Client: My target is Regulator of G protein signaling 10: MFNRAVSRLSRKRPPSDIHGSDGSPSSSQQNPKSTAKWAASLENLLEDPEGVKRFREFLKKEFSEENVLFWLACEDFKKTQDKKQMQEKAKEIYMTFLSSKASSQVNVEGQSRLNEKILEEPHPLMFQKLQDQIFNLMKYDSYSRFLKSDLFLKHKRTEEEEEDAPDAQTAAKRASRIYNT

The starting design is a 65-residue minibinder: PRERFAALRRAIESGSASDREAFSEELLAIKREYLESDASDEEKAEVRRLVFENMQYLIERFASQ

Computed backbone of the complex, before any changes:
Amino acid sequence: MFNRAVSRLSRKRPPSDIHGSDGSPSSSQQNPKSTAKWAASLENLLEDPEGVKRFREFLKKEFSEENVLFWLACEDFKKTQDKKQMQEKAKEIYMTFLSSKASSQVNVEGQSRLNEKILEEPHPLMFQKLQDQIFNLMKYDSYSRFLKSDLFLKHKRTEEEEEDAPDAQTAAKRASRIYNT
Amino acid sequence: PRERFAALRRAIESGSASDREAFSEELLAIKREYLESDASDEEKAEVRRLVFENMQYLIERFASQ
């Protein structure tokens, strides 16, 4: 499910120019308010690279950035089709987030089922239960505080000021550059 | 730190959903205090674990309310 959503996000992102000028890296295709989408669900926040960037900034202040980094790594892992890459990523996720000596250790239950055999022969959903725990933790706690944070509210106010300017055609002109691919 | 978490756990067990944000803020305040201190790596890891466990309890406690 999330893989499809991420794919939609990826398609929307290139040149925002469905909506952007050619090769523009800008996300100025924000005629619909990005903060409105982010506030609708954590899923929407995590599908948007700008949302992720700001949520990571917020989580750093709470010493919890490892939670979203783990979640993102698991999303990337599930998209990996090459068996060698999947094995490498599984070991990297384990060493980075789950090992007792992990540099960015997350706290989850059930990680003991990740033994050496599954790290050698991984499958795409091997981290799913752990990822769901971290997602729920963020959804019912960090995400709620993020939406009330100065970082989010300041960005929301800036978007509302841009939206109040009746300049949709300017944004549409930028947004009309489009990845037709 | 265990005593603080035990007291907080009892407060969560007797609290209401309207207190959820305050409980989360207290857990995070304790986390910040220890992670910004000269506490040992082992004590910091214990605090991270206790915050995680109590945050999970908080979520489960009030998810059906």
């Amino acid at each position: 499910m999330f893989n499809r959503a991420v794919s939609r996000l990826s398609r929307k992102r290139p040149p925002s120019d469905i909506h952007g000028s050619d090769g523009s890296p800008s996300s100025s295709q924000q005629n619909p308010k990005s903060t409105a989408k982010w506030a609708a669900s954590l899923e929407n926040l995590l599908e948007d690279p700008e949302g992720v960037k700001r949520f990571r900034e917020f989580l750093k202040k709470e010493f919890s950035e490892e939670n979203v980094l783990f979640w993102l790594a698991c999303e990337d892992f599930k998209k990996t089709q090459d068996k060698k890459q999947m094995q490498e990523k599984a070991k990297e996720i384990y060493m980075t987030f789950l090992s007792s000596k992990a540099s960015s250790q997350v706290n989850v239950e059930g990680q003991s089922r990740l033994n050496e055999k599954i790290l050698e022969e991984p499958h795409p959903l091997m981290f799913q239960k752990l990822q769901d725990q971290i997602f729920n933790l963020m959804k019912y706690d960090s995400y709620s505080r993020f939406l009330k944070s100065d970082l989010f509210l300041k960005h929301k106010r800036t978007e509302e000021e841009e939206e109040d300017a009746p300049d949709a055609q300017t944004a549409a002109k930028r947004a009309s550059r489009i990845y037709n691919t | 730190p265990r005593e603080r978490f035990a007291a907080l756990r009892r407060a969560i067990e007797s609290g209401s959903a309207s207190d959820r944000e305050a409980f989360s803020e207290e857990l995070l305040a304790i986390k910040r205090e220890y992670l910004e201190s000269d506490a040992s790596d082992e004590e910091k890891a214990e605090v991270r674990r206790l915050v995680f466990e109590n945050m999970q309890y908080l979520i489960e406690r009030f998810a059906s309310q």

How does it sit?

Consultant: None of these binders has been made or tested, so all structures and binding effects are predictions. On binder helix 2, Lys31, Arg32, Leu35 and Glu36 surround the target's loop residue Phe63, while Glu21, Ser24 and Leu28 meet target Lys148, Asp141 and Arg145. On helix 3, Arg48 pairs with target Glu66, and Phe52, Met55 and Ile59 gather around target Leu137.

Client: What would you expect I59M to do to binding, if anything?

Consultant: Probably weaken it. Binder Ile59 rests against target Leu137 and Tyr140. Methionine keeps Tyr140 but trades Leu137 for Asp141, plausibly a poorer partner for a nonpolar chain.

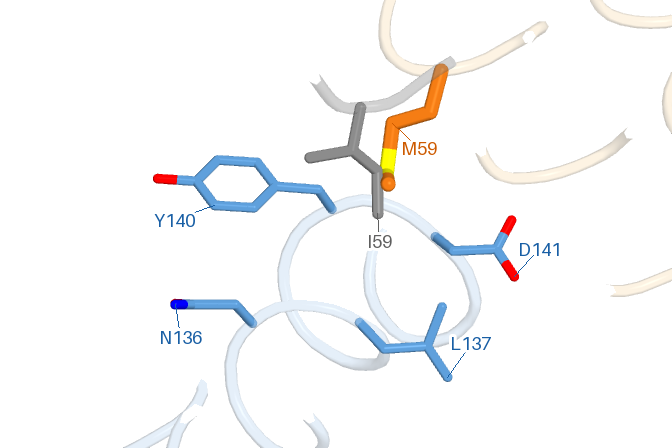
I59M near target Asn136, Leu137, Tyr140 and Asp141, with the old side chain gray, the new one orange and target residues blue. In every panel, a dashed line is a polar contact in that particular model; some don't hold up in repeat predictions, and the text doesn't count them.

Client: Would K31R be a step backward?

Consultant: Yes, predicted binding worsens sharply. Binder Lys31 lies against target Phe63 and hydrogen-bonds to its backbone and to Ser64. With arginine, no reliable binding arrangement emerges, so I can only suspect that its broader tip fits badly.

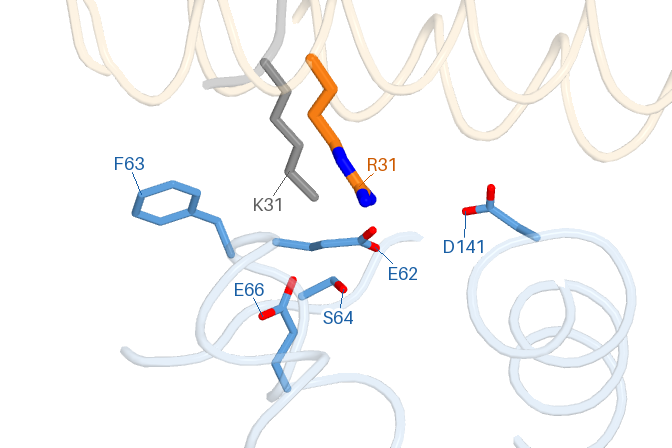
K31R beside target Glu62, Phe63, Ser64 and Glu66.

Client: Is binding preserved with S24H?

Consultant: No, it is predicted to fall steeply. Binder Ser24 hydrogen-bonds to target Asp141, whereas the histidine variant cannot be placed with confidence. A ring may be too bulky where a small hydroxyl fits.

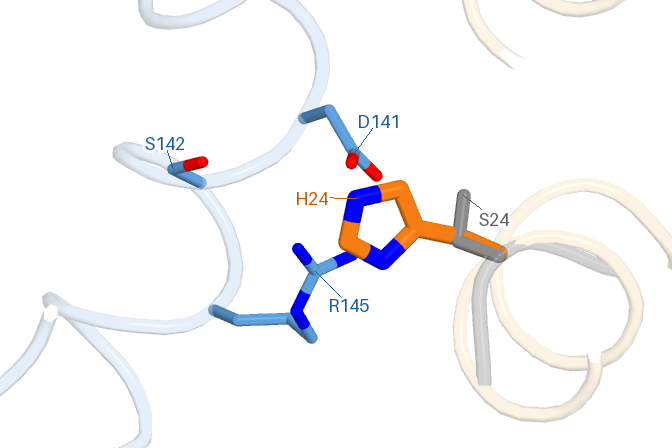
S24H, overlaid on the earlier design's pose, near target Asp141, Ser142 and Arg145.

Client: Should E36A go into affinity maturation?

Consultant: No, it is expected to undermine binding. Binder Glu36 leans on target Phe63, which alanine hardly reaches. Binder Arg20 gains a hydrogen bond to the backbone of target Tyr140, but apparently covering the Phe63 ring matters more.

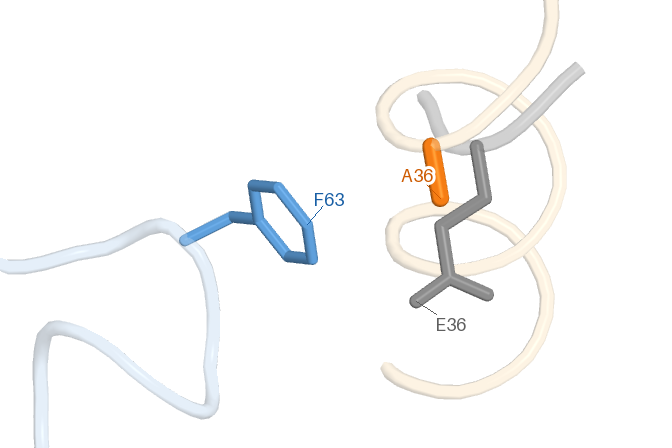
E36A next to target Phe63.

Client: Is R48I an upgrade?

Consultant: No, a large predicted downgrade. Binder Arg48 forms a salt bridge with target Glu66 and a hydrogen bond to the Phe63 backbone. Isoleucine's side chain can supply neither, which may be why the variant finds no convincing position on the target.

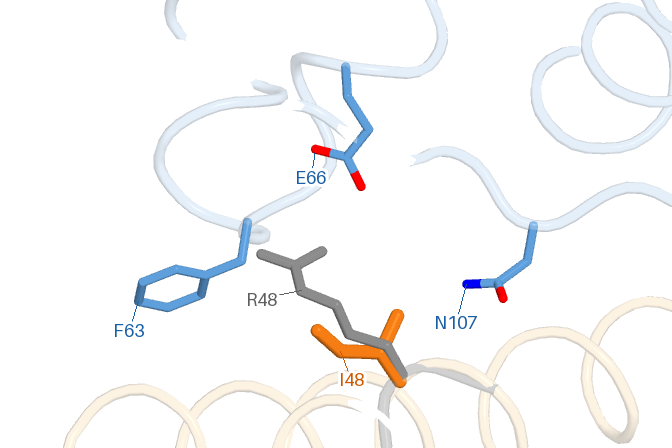
R48I, overlaid on the earlier design's pose, near target Phe63, Glu66 and Asn107.

Client: Does R20K make the binder less effective?

Consultant: No, it is predicted to bind better, and this becomes the working design. Arg20, on binder helix 2, only grazes target Tyr140, and lysine makes no lasting contact. Binder Lys31 also loses its hydrogen bond to target Ser64, so the contacts don't explain the gain.

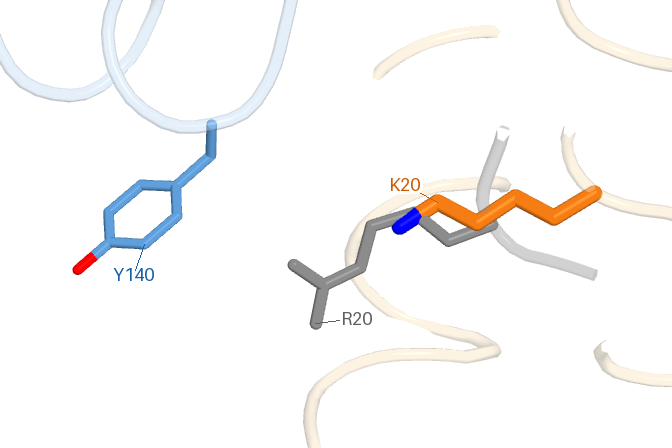
R20K near target Tyr140.

Client: What would you expect from E21Y?

Consultant: Much weaker predicted binding. Binder Glu21 forms a salt bridge with target Lys148, while tyrosine merely brushes Arg145. Binder Lys31 also swaps a hydrogen bond to the target's Glu62 backbone for one to Ser64. Removing a negative charge beside this positive patch is a likely cost.

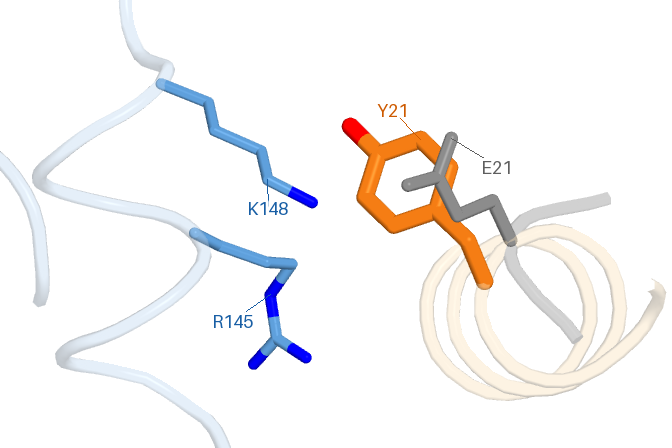
E21Y near target Arg145 and Lys148.

Client: Would F52M set the binder back?

Consultant: Yes, modelled binding worsens greatly. Like binder Phe52, methionine touches target Asn107 and Leu137. Its backbone even adds a hydrogen bond to Asn107, and binder Lys20 gains one to the target's Tyr140 backbone. These contacts leave the loss unexplained.

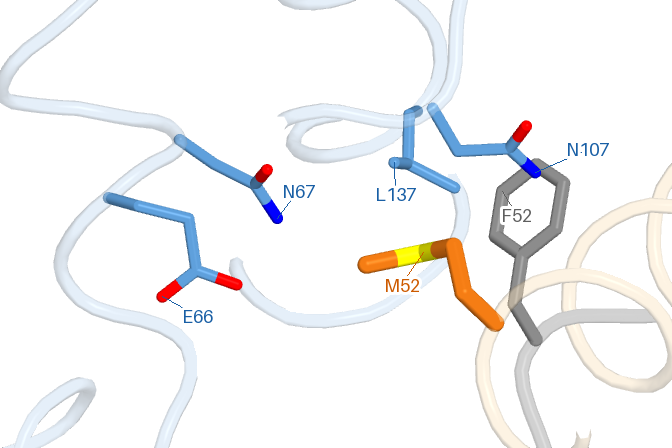
F52M among target Glu66, Asn67, Asn107 and Leu137.

Client: Does the L35M variant preserve binding?

Consultant: Preserves and improves it, by prediction, so the working design is now R20K+L35M. Both leucine and methionine lie against target Phe63. The longer, flexible, sulfur-bearing chain may fit the aromatic ring more closely.

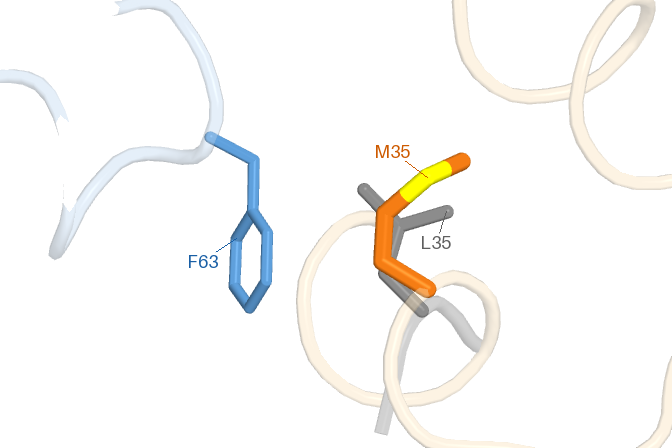
L35M beside target Phe63.

Client: Should R32F be taken forward?

Consultant: No, it lowers predicted binding. Binder Arg32 touches target Phe63 and hydrogen-bonds to the Lys61 backbone. Phenylalanine contacts target Glu62 and Phe63 but cannot make that bond, and binder Leu28 loses touch with Glu62. The added ring apparently fails to compensate.

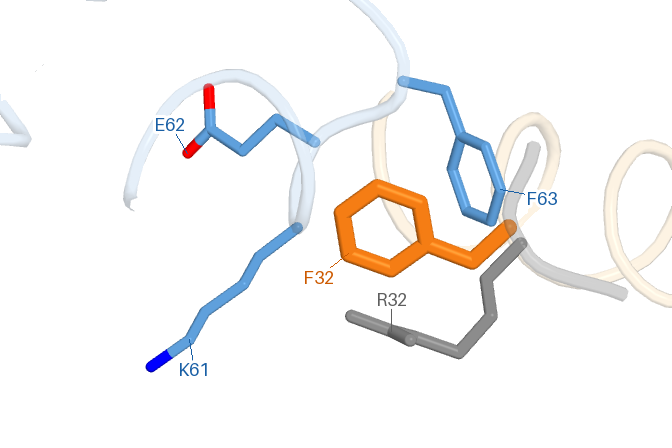
R32F near target Lys61, Glu62 and Phe63.

Client: Is K31R an upgrade on the current working design?

Consultant: No, again a large computed downgrade. Here binder Lys31 lies against target Phe63 and hydrogen-bonds to the Glu62 and Phe63 backbones. Arginine keeps only the Glu62 bond and brings its charge close to target Arg145. Binder Ser24 gains a bond to target Asp141, but binder Leu28 and Ile59 lose contact with Glu62 and Asp141, respectively. Poor fit and charge repulsion are plausible causes.

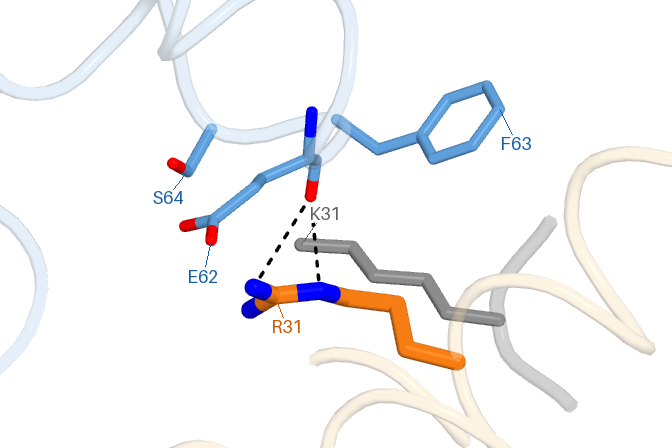
K31R beside target Glu62, Phe63 and Ser64.

Client: Does L28M leave the binder less effective?

Consultant: Yes, far less, according to the prediction. Methionine touches target Glu62 and Arg145 just as binder Leu28 does, and binder Lys31 regains its bond to target Ser64. The contacts offer no explanation, though leucine's branched shape may matter.

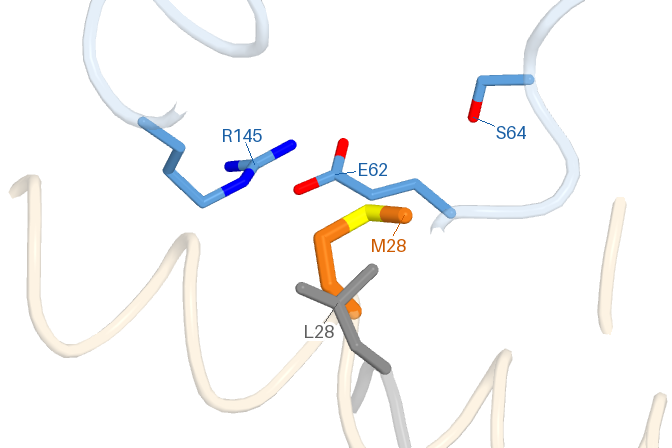
L28M near target Glu62, Ser64 and Arg145.

Client: What do you expect M55L to do to binding strength?

Consultant: Probably nothing; the prediction is about level, so Met55 stays. That binder methionine now only skims target Asp141 and Arg145, while leucine settles against Leu137 and Asp141. Binder Ser24, Lys31 and Phe52 gain contacts with target Asp141, Ser64 and Val108, respectively, and binder Ile59 loses Asp141. A busier interface need not be a better one.

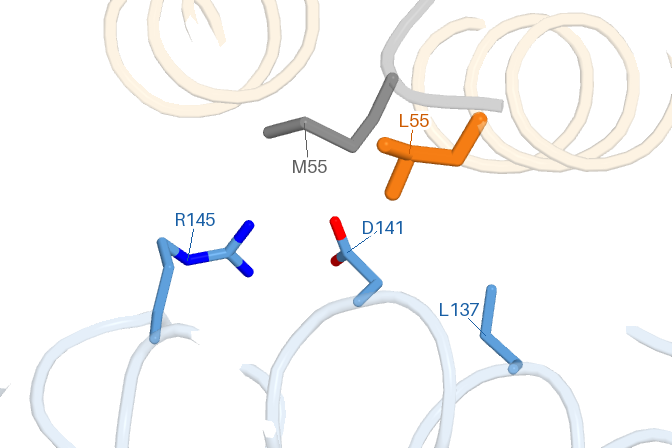
M55L near target Leu137, Asp141 and Arg145.

Client: Would F52Q be a step backward?

Consultant: No, a predicted step forward, and it joins the working design. Binder Phe52 rests on target Asn107 and Leu137. Glutamine keeps the Leu137 contact and hydrogen-bonds to the Asn107 backbone. Its amide may suit that loop in a way the phenylalanine and methionine side chains cannot. Binder Arg49 and Gln56 also come to touch target Asn107 and Leu137, respectively, although binder Glu21 loses its salt bridge and Leu28 its contact with target Glu62.

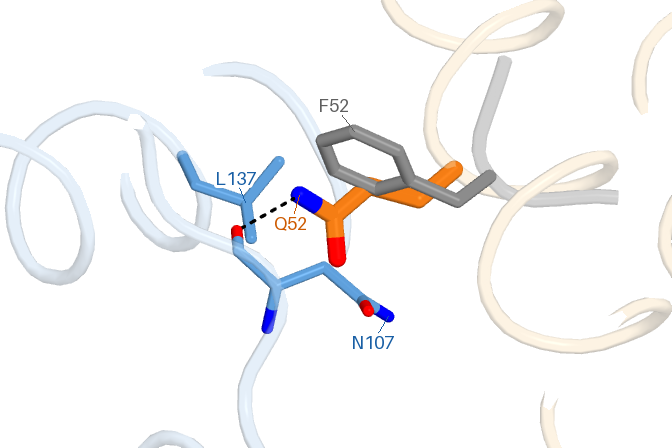
F52Q beside target Asn107 and Leu137.

Client: Is binding preserved with I59N?

Consultant: Yes, predicted binding is essentially unchanged, and the working design keeps Ile59. Isoleucine now lies against target Tyr140 and Asp141, whereas asparagine hydrogen-bonds to the Tyr140 backbone and to Asp141. The polar bonds seem to roughly repay the lost packing.

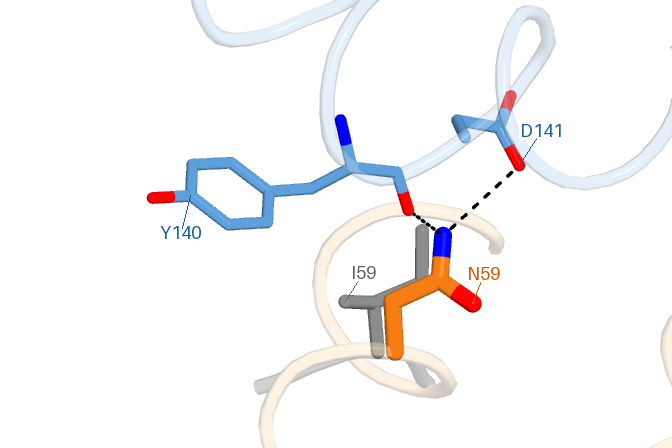
I59N beside target Tyr140 and Asp141.

Client: Which design comes out best overall?

Consultant: R20K+L35M+F52Q, which is predicted to bind far better than the start, with a confidently modelled interface. Its sequence is: PRERFAALRRAIESGSASDKEAFSEELLAIKREYMESDASDEEKAEVRRLVQENMQYLIERFASQ

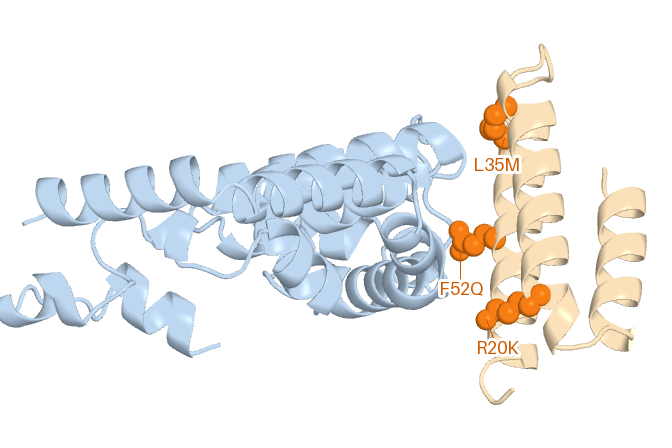
The final complex, with the target pale blue, the binder pale orange and the side chains changed by R20K+L35M+F52Q as orange spheres.

Client: So what does this target want from a binder?

Consultant: The predictions favor enclosing target Phe63 with long side chains from binder helix 2: Lys31 bonding to the target backbone, with Arg32, Met35 and Glu36 alongside. That helix also does best with Leu28 against target Arg145, a small Ser24 and an acidic Glu21, although the Glu21 salt bridge is absent from the final model. Lysine is preferred at binder position 20, for unclear reasons.

On binder helix 3, they favor a positive Arg48 opposite target Glu66, and an amide at 52 to bond with the target's Asn107 backbone, supported by binder Arg49 and Gln56. There is more latitude further along, where 55 accepts methionine or leucine and 59 accepts isoleucine or asparagine.

They argue against arginine at binder position 31, the aromatic replacements tried at 21, 24 and 32, alanine at 36 and isoleucine at 48. Methionine is no general substitute for other nonpolar residues either: it improves predicted binding at 35 but reduces it at 28, 52 and 59.